# Side-chain changes in a minibinder against the ATP synthase epsilon chain

The starting design was a 94-residue minibinder, modelled with its first strand lying along a strand of the ATP synthase epsilon chain from Chromobacterium violaceum. All structures and changes in binding described here were predicted by computation, and none was measured.

Target sequence: MSKMRVEVVSTEQLIFSGEAEFVVAPATEGEIGVYPQHVPLLTRIKPGVLRLKVPGTKEEVLVAVSGGMMEVQPSLITVLADTAIRGEDLDEARANEAKRAAEDALKHATDDMSTAKAHAALAVAIAELKTLDYLKKRAH

Starting binder sequence: SKIRKILKNLLKKLAKKLRKVMDKQELEEETFEEIKEIVKELFKLPGYSEEEFKDLIESFKKKKVGFEIPRDEDGEVYEIRFFTPNKIYNLSAQ

The two are predicted to dock like this:
Amino acid sequence: MSKMRVEVVSTEQLIFSGEAEFVVAPATEGEIGVYPQHVPLLTRIKPGVLRLKVPGTKEEVLVAVSGGMMEVQPSLITVLADTAIRGEDLDEARANEAKRAAEDALKHATDDMSTAKAHAALAVAIAELKTLDYLKKRAH
Amino acid sequence: SKIRKILKNLLKKLAKKLRKVMDKQELEEETFEEIKEIVKELFKLPGYSEEEFKDLIESFKKKKVGFEIPRDEDGEVYEIRFFTPNKIYNLSAQ
């Protein structure tokens, strides 16, 4: 009976709340894989895919995250995401267009504000495209 | 050094097995046995005891473990961190 509670929150919106047997997250230094454990852990999330193995099913829940923080406690994981969207809500055409638009914005950025905005948009698009790639692997 | 090179190679092997666990989100018996053998070789190096080896392996067996695989600027594995119910293990080639 090795389960943990996982809550993923983005700008006060609840993206996921449920149980998981295993979590893979895109930590900034490298990927982190977590079974339920007793040692507390806090890590920063980079753009990528949060993958949750839900008890009693072979399907995993995928969440595209553009960044944020993950706190691991013995029976609770909390992800405070900058932005997050569940894999089932993604659209590949829109994600590719968002990447193209962000790359163009970065090429034309003229100050720190516009550069930071372009990088934030690129982080979202990268996370979404990585999540779509996982969905394609799962369909095969 | 020769020891550092050996350690780095073992860390690369271990990282490959841990990524298989992450990719499948499942610790298969064969993969667990492979992890155990690599960890056994790593724990022969100074700084770890038989009790610490047993703690890490039991944590994997009970699925009460976390692991993180940092990479340097060149994408090379230089360290693996393990989180057990009892402590943090930092296996580093640095």

Binder residues Val65, Phe67, Ile69 and Arg71 formed a ladder of backbone hydrogen bonds with target Tyr35, Gly33, Glu31 and Glu29, respectively. Around the end of the binder's first helix, Val21, Met22 and Gln25 covered a target patch that included Phe22, Val24 and Arg51. Elsewhere, binder Phe83, Pro85 and Ile88 rested against target Leu41, His38 and Val39.

## K64E

Lys64, in the binder loop before the first strand, only grazed target Tyr35 through His38. With glutamate in its place, the design underperformed the start in silico. Glu64 lay against target Gln37, a contact that did not explain the decline. The starting design remained the current lead.

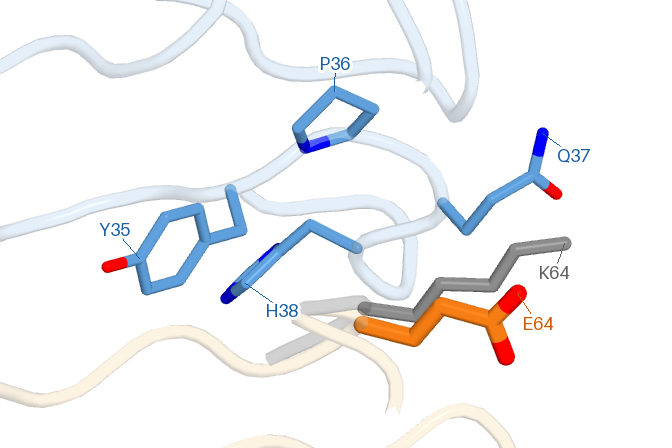
K64E, with the old side chain in gray, the new one in orange, and target Tyr35, Pro36, Gln37 and His38 in blue. Throughout, dashed lines are the polar contacts of just the one model drawn; the text follows the consensus of the predictions, so the two can differ.

## K64N

The same lightly engaged lysine was changed to asparagine, which is shorter and neutral. The predicted effect was strongly negative. The binder could not be placed reliably on the target, so there were no new contacts from which to read a cause.

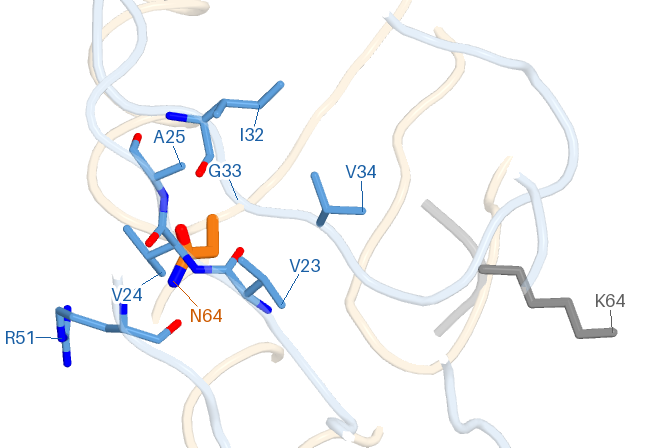
K64N laid onto the earlier design's pose, with target residues including Val24, Ile32, Val34 and Arg51.

## I69H

Histidine replaced binder Ile69, which sat just past the first strand and paired its backbone with target Glu31. The modelled interface deteriorated sharply, and no dependable binding arrangement emerged. Isoleucine branches close to the backbone and favors an extended chain, so it may have helped hold this segment in shape for pairing.

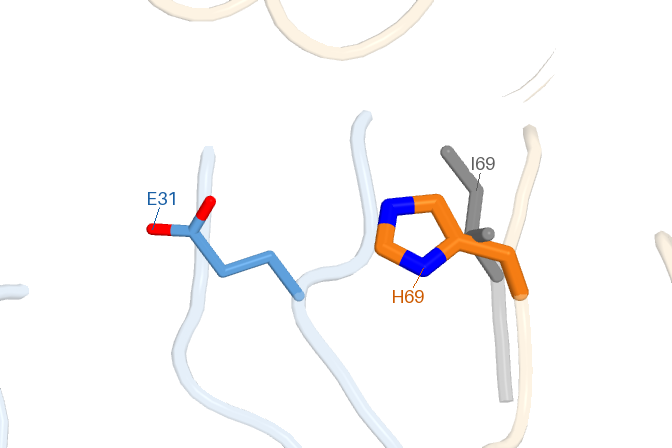
I69H beside target Glu31.

## M22V

Met22, in the binder's first helix, touched target Phe22, Val24, Glu31 and Gly33, and its backbone hydrogen-bonded to Arg51. A design with valine here underperformed in silico by a wide margin, and its position on the target was uncertain. Valine is hydrophobic too, but was perhaps too short to fill the space.

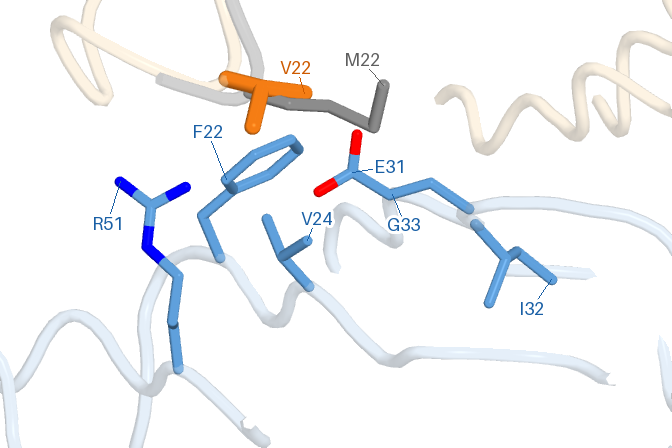
M22V among target Phe22, Val24, Glu31, Gly33 and Arg51.

## V21I/G66H

This design enlarged two binder residues: helical Val21, which touched target Phe22, and first-strand Gly66, whose backbone bonded to target Gln37. The predicted effect was negative and large, with no trustworthy placement of the binder. Histidine may have crowded the paired strands where glycine had needed little room, but neither change was tried alone.

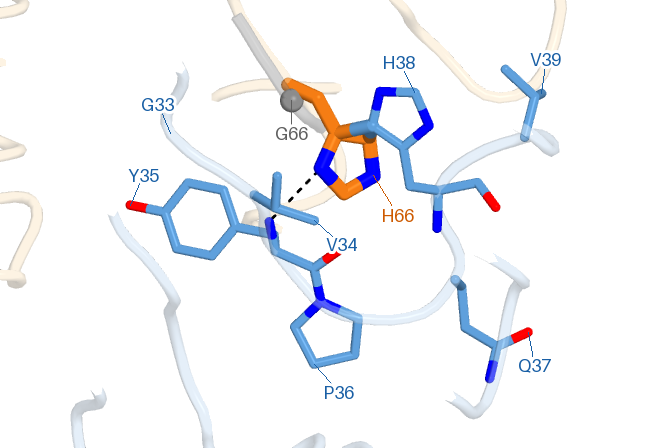
G66H alongside the target stretch from Gly33 to Val39.

## K64E/P85A

Glutamate again replaced binder Lys64 near target Tyr35 through His38, while alanine replaced Pro85, a loop residue resting on target His38. The design outperformed the start in silico and became the current lead.

Glu64 touched target Gln37 and now also hydrogen-bonded to Ser2, whereas Ala85 only skimmed Gln37, His38 and Val39. Since K64E alone had been unfavorable, P85A made the difference in this background, although its effect without Glu64 was unknown. Removing the rigid proline ring may have let the binder settle differently.

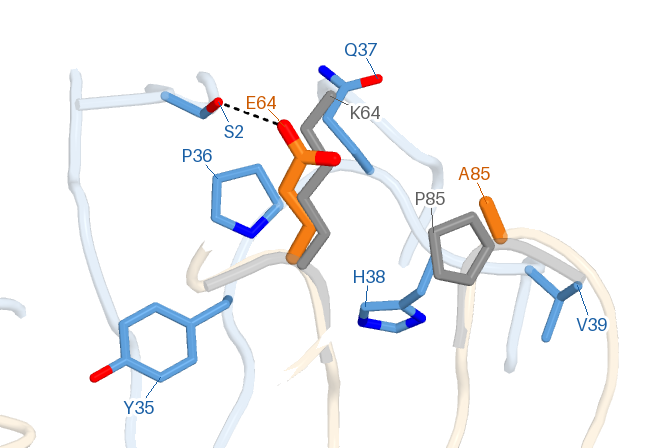
K64E/P85A with target Ser2 and Tyr35 through Val39.

## M22N/K63L

Asparagine replaced binder Met22 over target Phe22 and Val24, and leucine replaced loop residue Lys63, which leaned on target Met1 and Tyr35. The modelled interface deteriorated severely, leaving the binding geometry unresolved. Loss of hydrophobic cover at position 22 was a plausible contributor, but its share could not be separated from that of K63L.

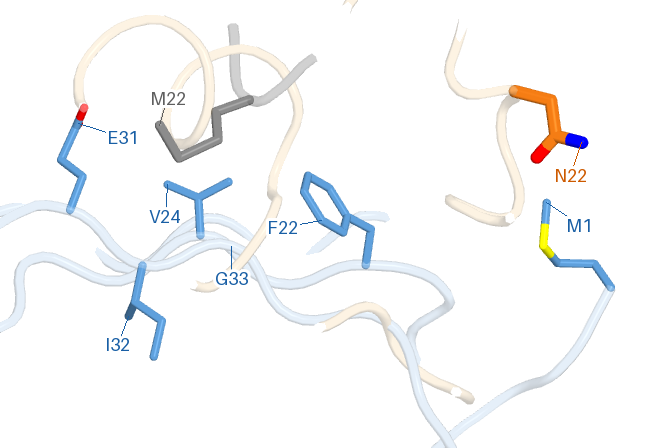
M22N superimposed on the earlier design's pose, with target residues including Met1, Phe22, Val24 and Glu31.

## E37K

Glu37, in the binder's second helix, had no lasting contact with the target. Reversing its charge had an essentially neutral predicted effect, and the change was not kept. Lys37 did not engage the target either, probably because it lay too far from the interface.

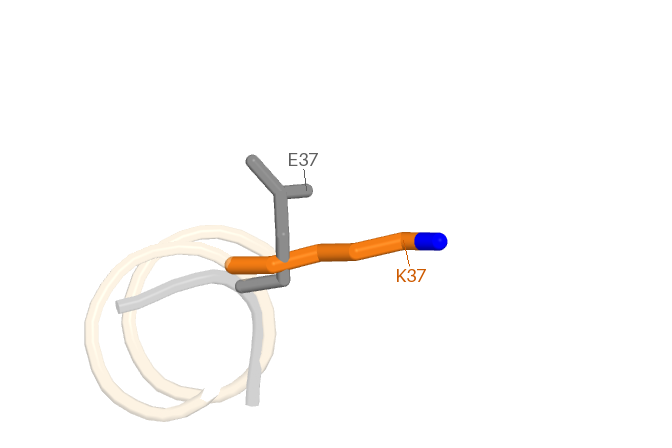
E37K, with no target residue near enough to be drawn.

## E68Y

Glu68, in the binder's first strand, touched target Ile32 and held its negative charge close to that of target Glu29. When it became tyrosine, the modelled interface improved, and this design took over as the current lead.

Tyr68 spread across target Ala27, Gly30, Glu31 and Ile32 and hydrogen-bonded to the backbone of Glu29. The gain probably came from relieving charge repulsion while laying a broad ring over a surface that small residues left accessible. It came despite the loss of a salt bridge between binder Arg81 and target Glu29.

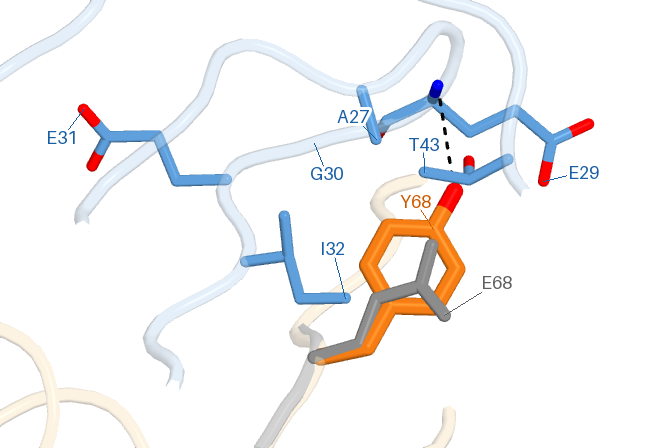
E68Y with target Ala27, Glu29 through Ile32, and Thr43.

## I69Y

Binder Ile69, the backbone partner of target Glu31, was next changed to tyrosine. The design underperformed the current lead in silico. Tyr69 kept only a glancing contact with Glu31, and a backbone hydrogen bond regained between binder Leu27 and target Tyr35 did not compensate. As with histidine, a ring seemed to support the strand pairing less well than isoleucine had.

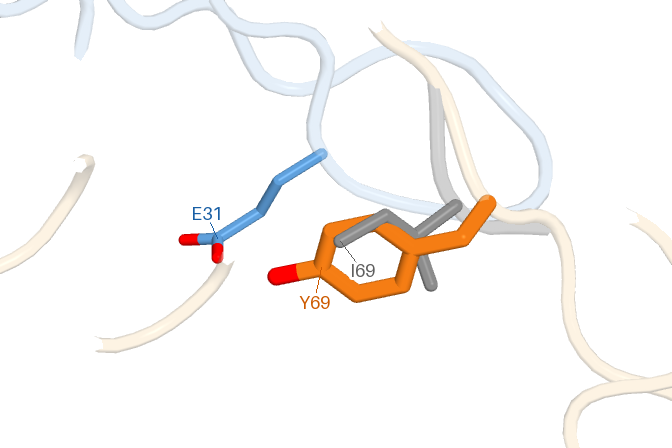
I69Y next to target Glu31.

## M22N/E64S

Binder Met22, on the target's Phe22 and Val24 patch, became asparagine, and Glu64, which contacted target Ser2 and Gln37, became serine. The predicted effect was negative, and both changes were dropped.

Asn22 still touched target Val24, kept the backbone bond to Arg51 and added a hydrogen bond to Glu31, but lost Phe22 and Gly33. Ser64 bonded to the backbone of target Pro36 and Gln37 instead of to Ser2. Among other shifts, binder Glu26 gained a salt bridge with target Lys53, and binder Tyr68 lost contact with target Glu31. The new polar bonds apparently did not repay what was lost, though neither change could be blamed alone.

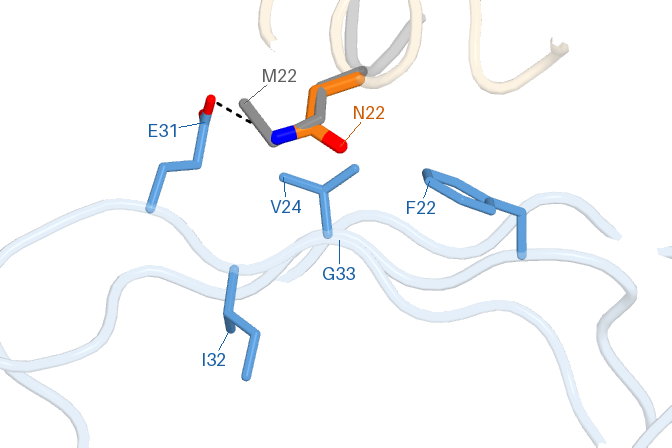
M22N with target Phe22, Val24 and Glu31 through Gly33.

## M22D

Aspartate was then tried in place of binder Met22, whose neighbors included target Phe22, Val24 and Glu31. This design underperformed heavily in silico and yielded no credible binding mode. A short, negatively charged side chain would probably be costly to bury against hydrophobic residues, especially beside a glutamate.

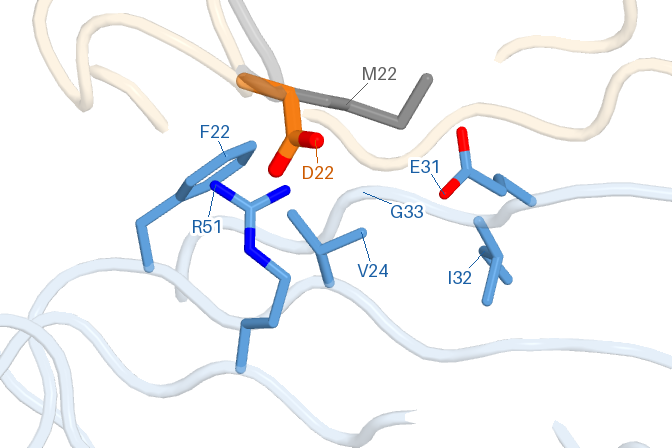
M22D laid onto the earlier design's pose, near target Phe22, Val24, Glu31 and Arg51.

## V65I

Binder loop residue Val65, whose backbone paired with target Tyr35, was enlarged to isoleucine. The design performed about as well as the current lead in silico and was not adopted. Ile65 made the same backbone bond, suggesting that a similarly branched side chain preserved the geometry while its extra carbon added little.

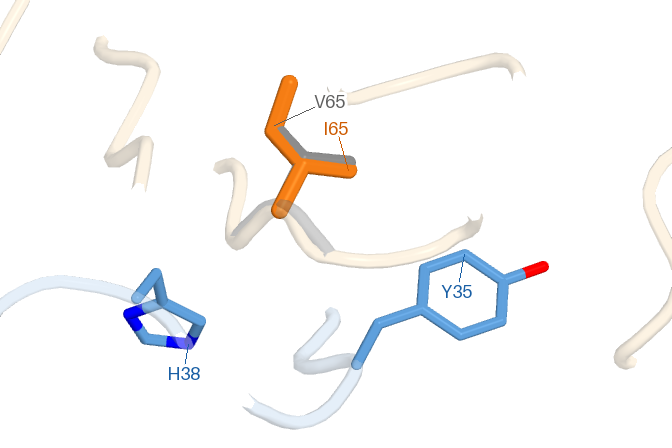
V65I with target Tyr35 and His38.

## V65M/I69H

Methionine and histidine replaced binder Val65 and Ile69, the backbone partners of target Tyr35 and Glu31. The modelled interface deteriorated greatly. Met65 lay against Tyr35 and made backbone bonds with it and target Pro36, and binder Tyr68 gained contact with target Glu29, but His69 lost the pairing with Glu31. Histidine was the likelier cause, given its earlier result, although V65M was never tried alone.

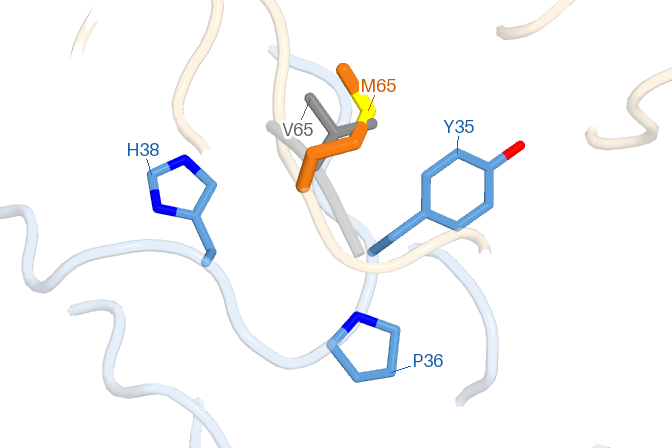
V65M with target Tyr35, Pro36 and His38.

## Q25M

Gln25, in the loop after the binder's first helix, touched target Phe22, Arg51, Lys53 and Glu60 and hydrogen-bonded to the Arg51 backbone. The predicted effect of changing it to methionine was positive, and Q25M joined K64E/P85A and E68Y in the current lead.

Met25 gave up that hydrogen bond and the Glu60 contact but nestled against target Phe22, Val24, Arg51, Leu52 and Lys53. Binder Leu27 regained its backbone bond to target Tyr35, while binder Met22 lost touch with target Gly33. A flexible nonpolar side chain likely suited this site, where the carbon stems of arginine and lysine could extend the hydrophobic surface.

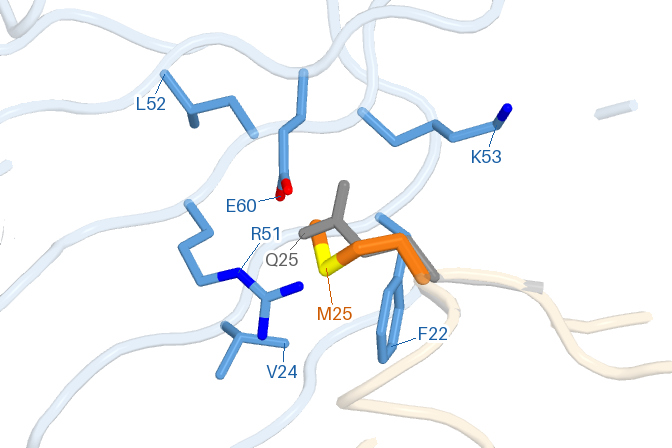
Q25M among target Phe22, Val24, Arg51, Leu52, Lys53 and Glu60.

## L27N

In the same binder loop, Leu27, with its backbone bond to target Tyr35, became asparagine. The design underperformed in silico by a large margin.

Asn27 made no persistent target contact, and binder Met25 came away from target Val24 and Arg51. Binder Asp23 traded its backbone bond to Arg51 for a salt bridge, binder Arg19 came near that same positive residue, and binder Val21 picked up target Tyr35. These scattered shifts suggested that leucine had helped position the whole loop.

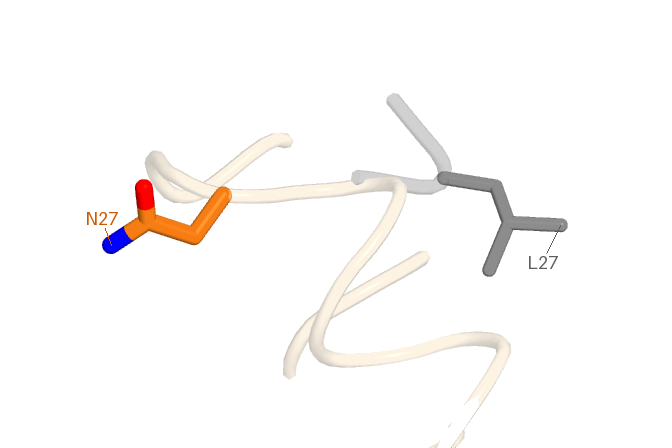
L27N, with the old binder laid onto the new pose and no target residue close enough to be drawn.

## F67I

Binder Phe67, in the first strand, lay against target Phe22 and Gly33 and paired its backbone with Gly33. Isoleucine here had a strongly negative predicted effect. Ile67 retained the backbone bond but lost the side-chain contacts. Because glycine has no side chain, the surface over Gly33 probably needed a large ring to cover it and reach Phe22.

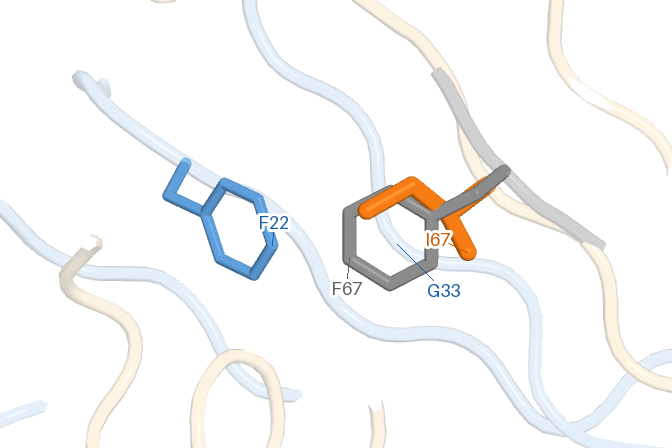
F67I with target Phe22 and Gly33.

## M22I

Isoleucine replaced binder Met22, which now touched target Phe22, Val24 and Glu31. The predicted effect was roughly neutral, so the current lead kept methionine. Ile22 lost Phe22 but held Val24, Glu31 and the backbone bond to target Arg51, and binder Glu26 gained a salt bridge with target Lys53. Isoleucine may have fared better than valine because it is larger, or because binder Met25 now helped cover the patch.

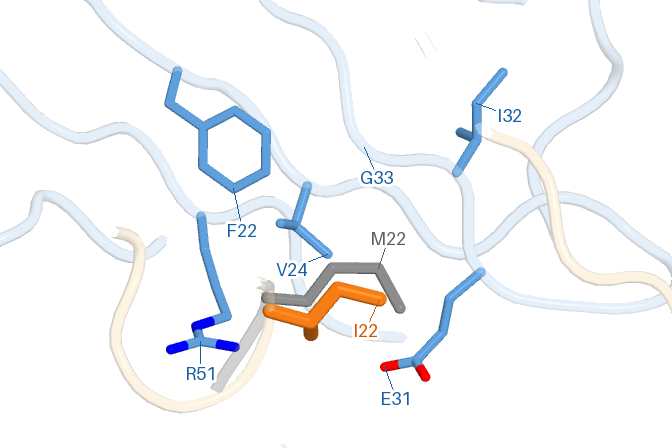
M22I among target Phe22, Val24, Glu31, Gly33 and Arg51.

## Q25M/K64E/E68Y/P85A

The best design overall carried these four changes. It far outperformed the start in silico, and its interface was predicted with confidence.

Final binder sequence: SKIRKILKNLLKKLAKKLRKVMDKMELEEETFEEIKEIVKELFKLPGYSEEEFKDLIESFKKKEVGFYIPRDEDGEVYEIRFFTANKIYNLSAQ

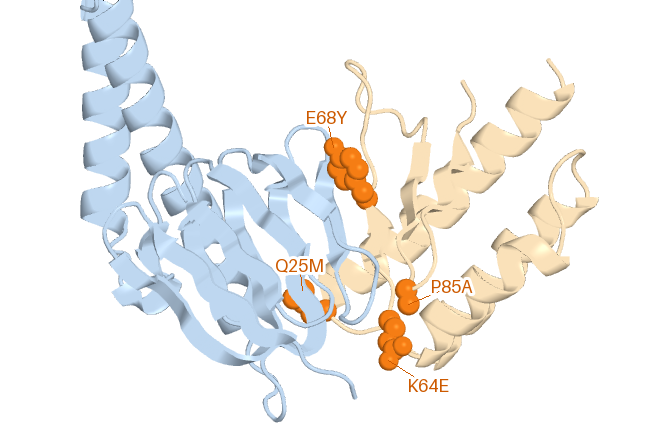
The whole final complex, with the target in pale blue, the binder in pale orange and the side chains that differ from the start as orange spheres.

The predictions favored a binder that paired its backbone with the target from Glu29 to Tyr35 and covered the adjoining surface with nonpolar or aromatic side chains. Along the binder's paired segment, that meant valine or isoleucine at 65, phenylalanine at 67, tyrosine rather than glutamate at 68, and isoleucine at 69. Over target Phe22 and Val24, it meant methionine at binder position 25 and methionine at 22, where isoleucine also served alongside Met25, with Leu27 apparently supporting the loop. Binder Glu64 was favored only together with Ala85.

The models disfavored short or polar residues at binder position 22, asparagine at 27 or 64, loss of the ring at 67, and histidine or tyrosine at 69. Binder positions such as 27 and 69, which seemed to meet the target through backbone alone, still needed suitable side chains for good predicted binding.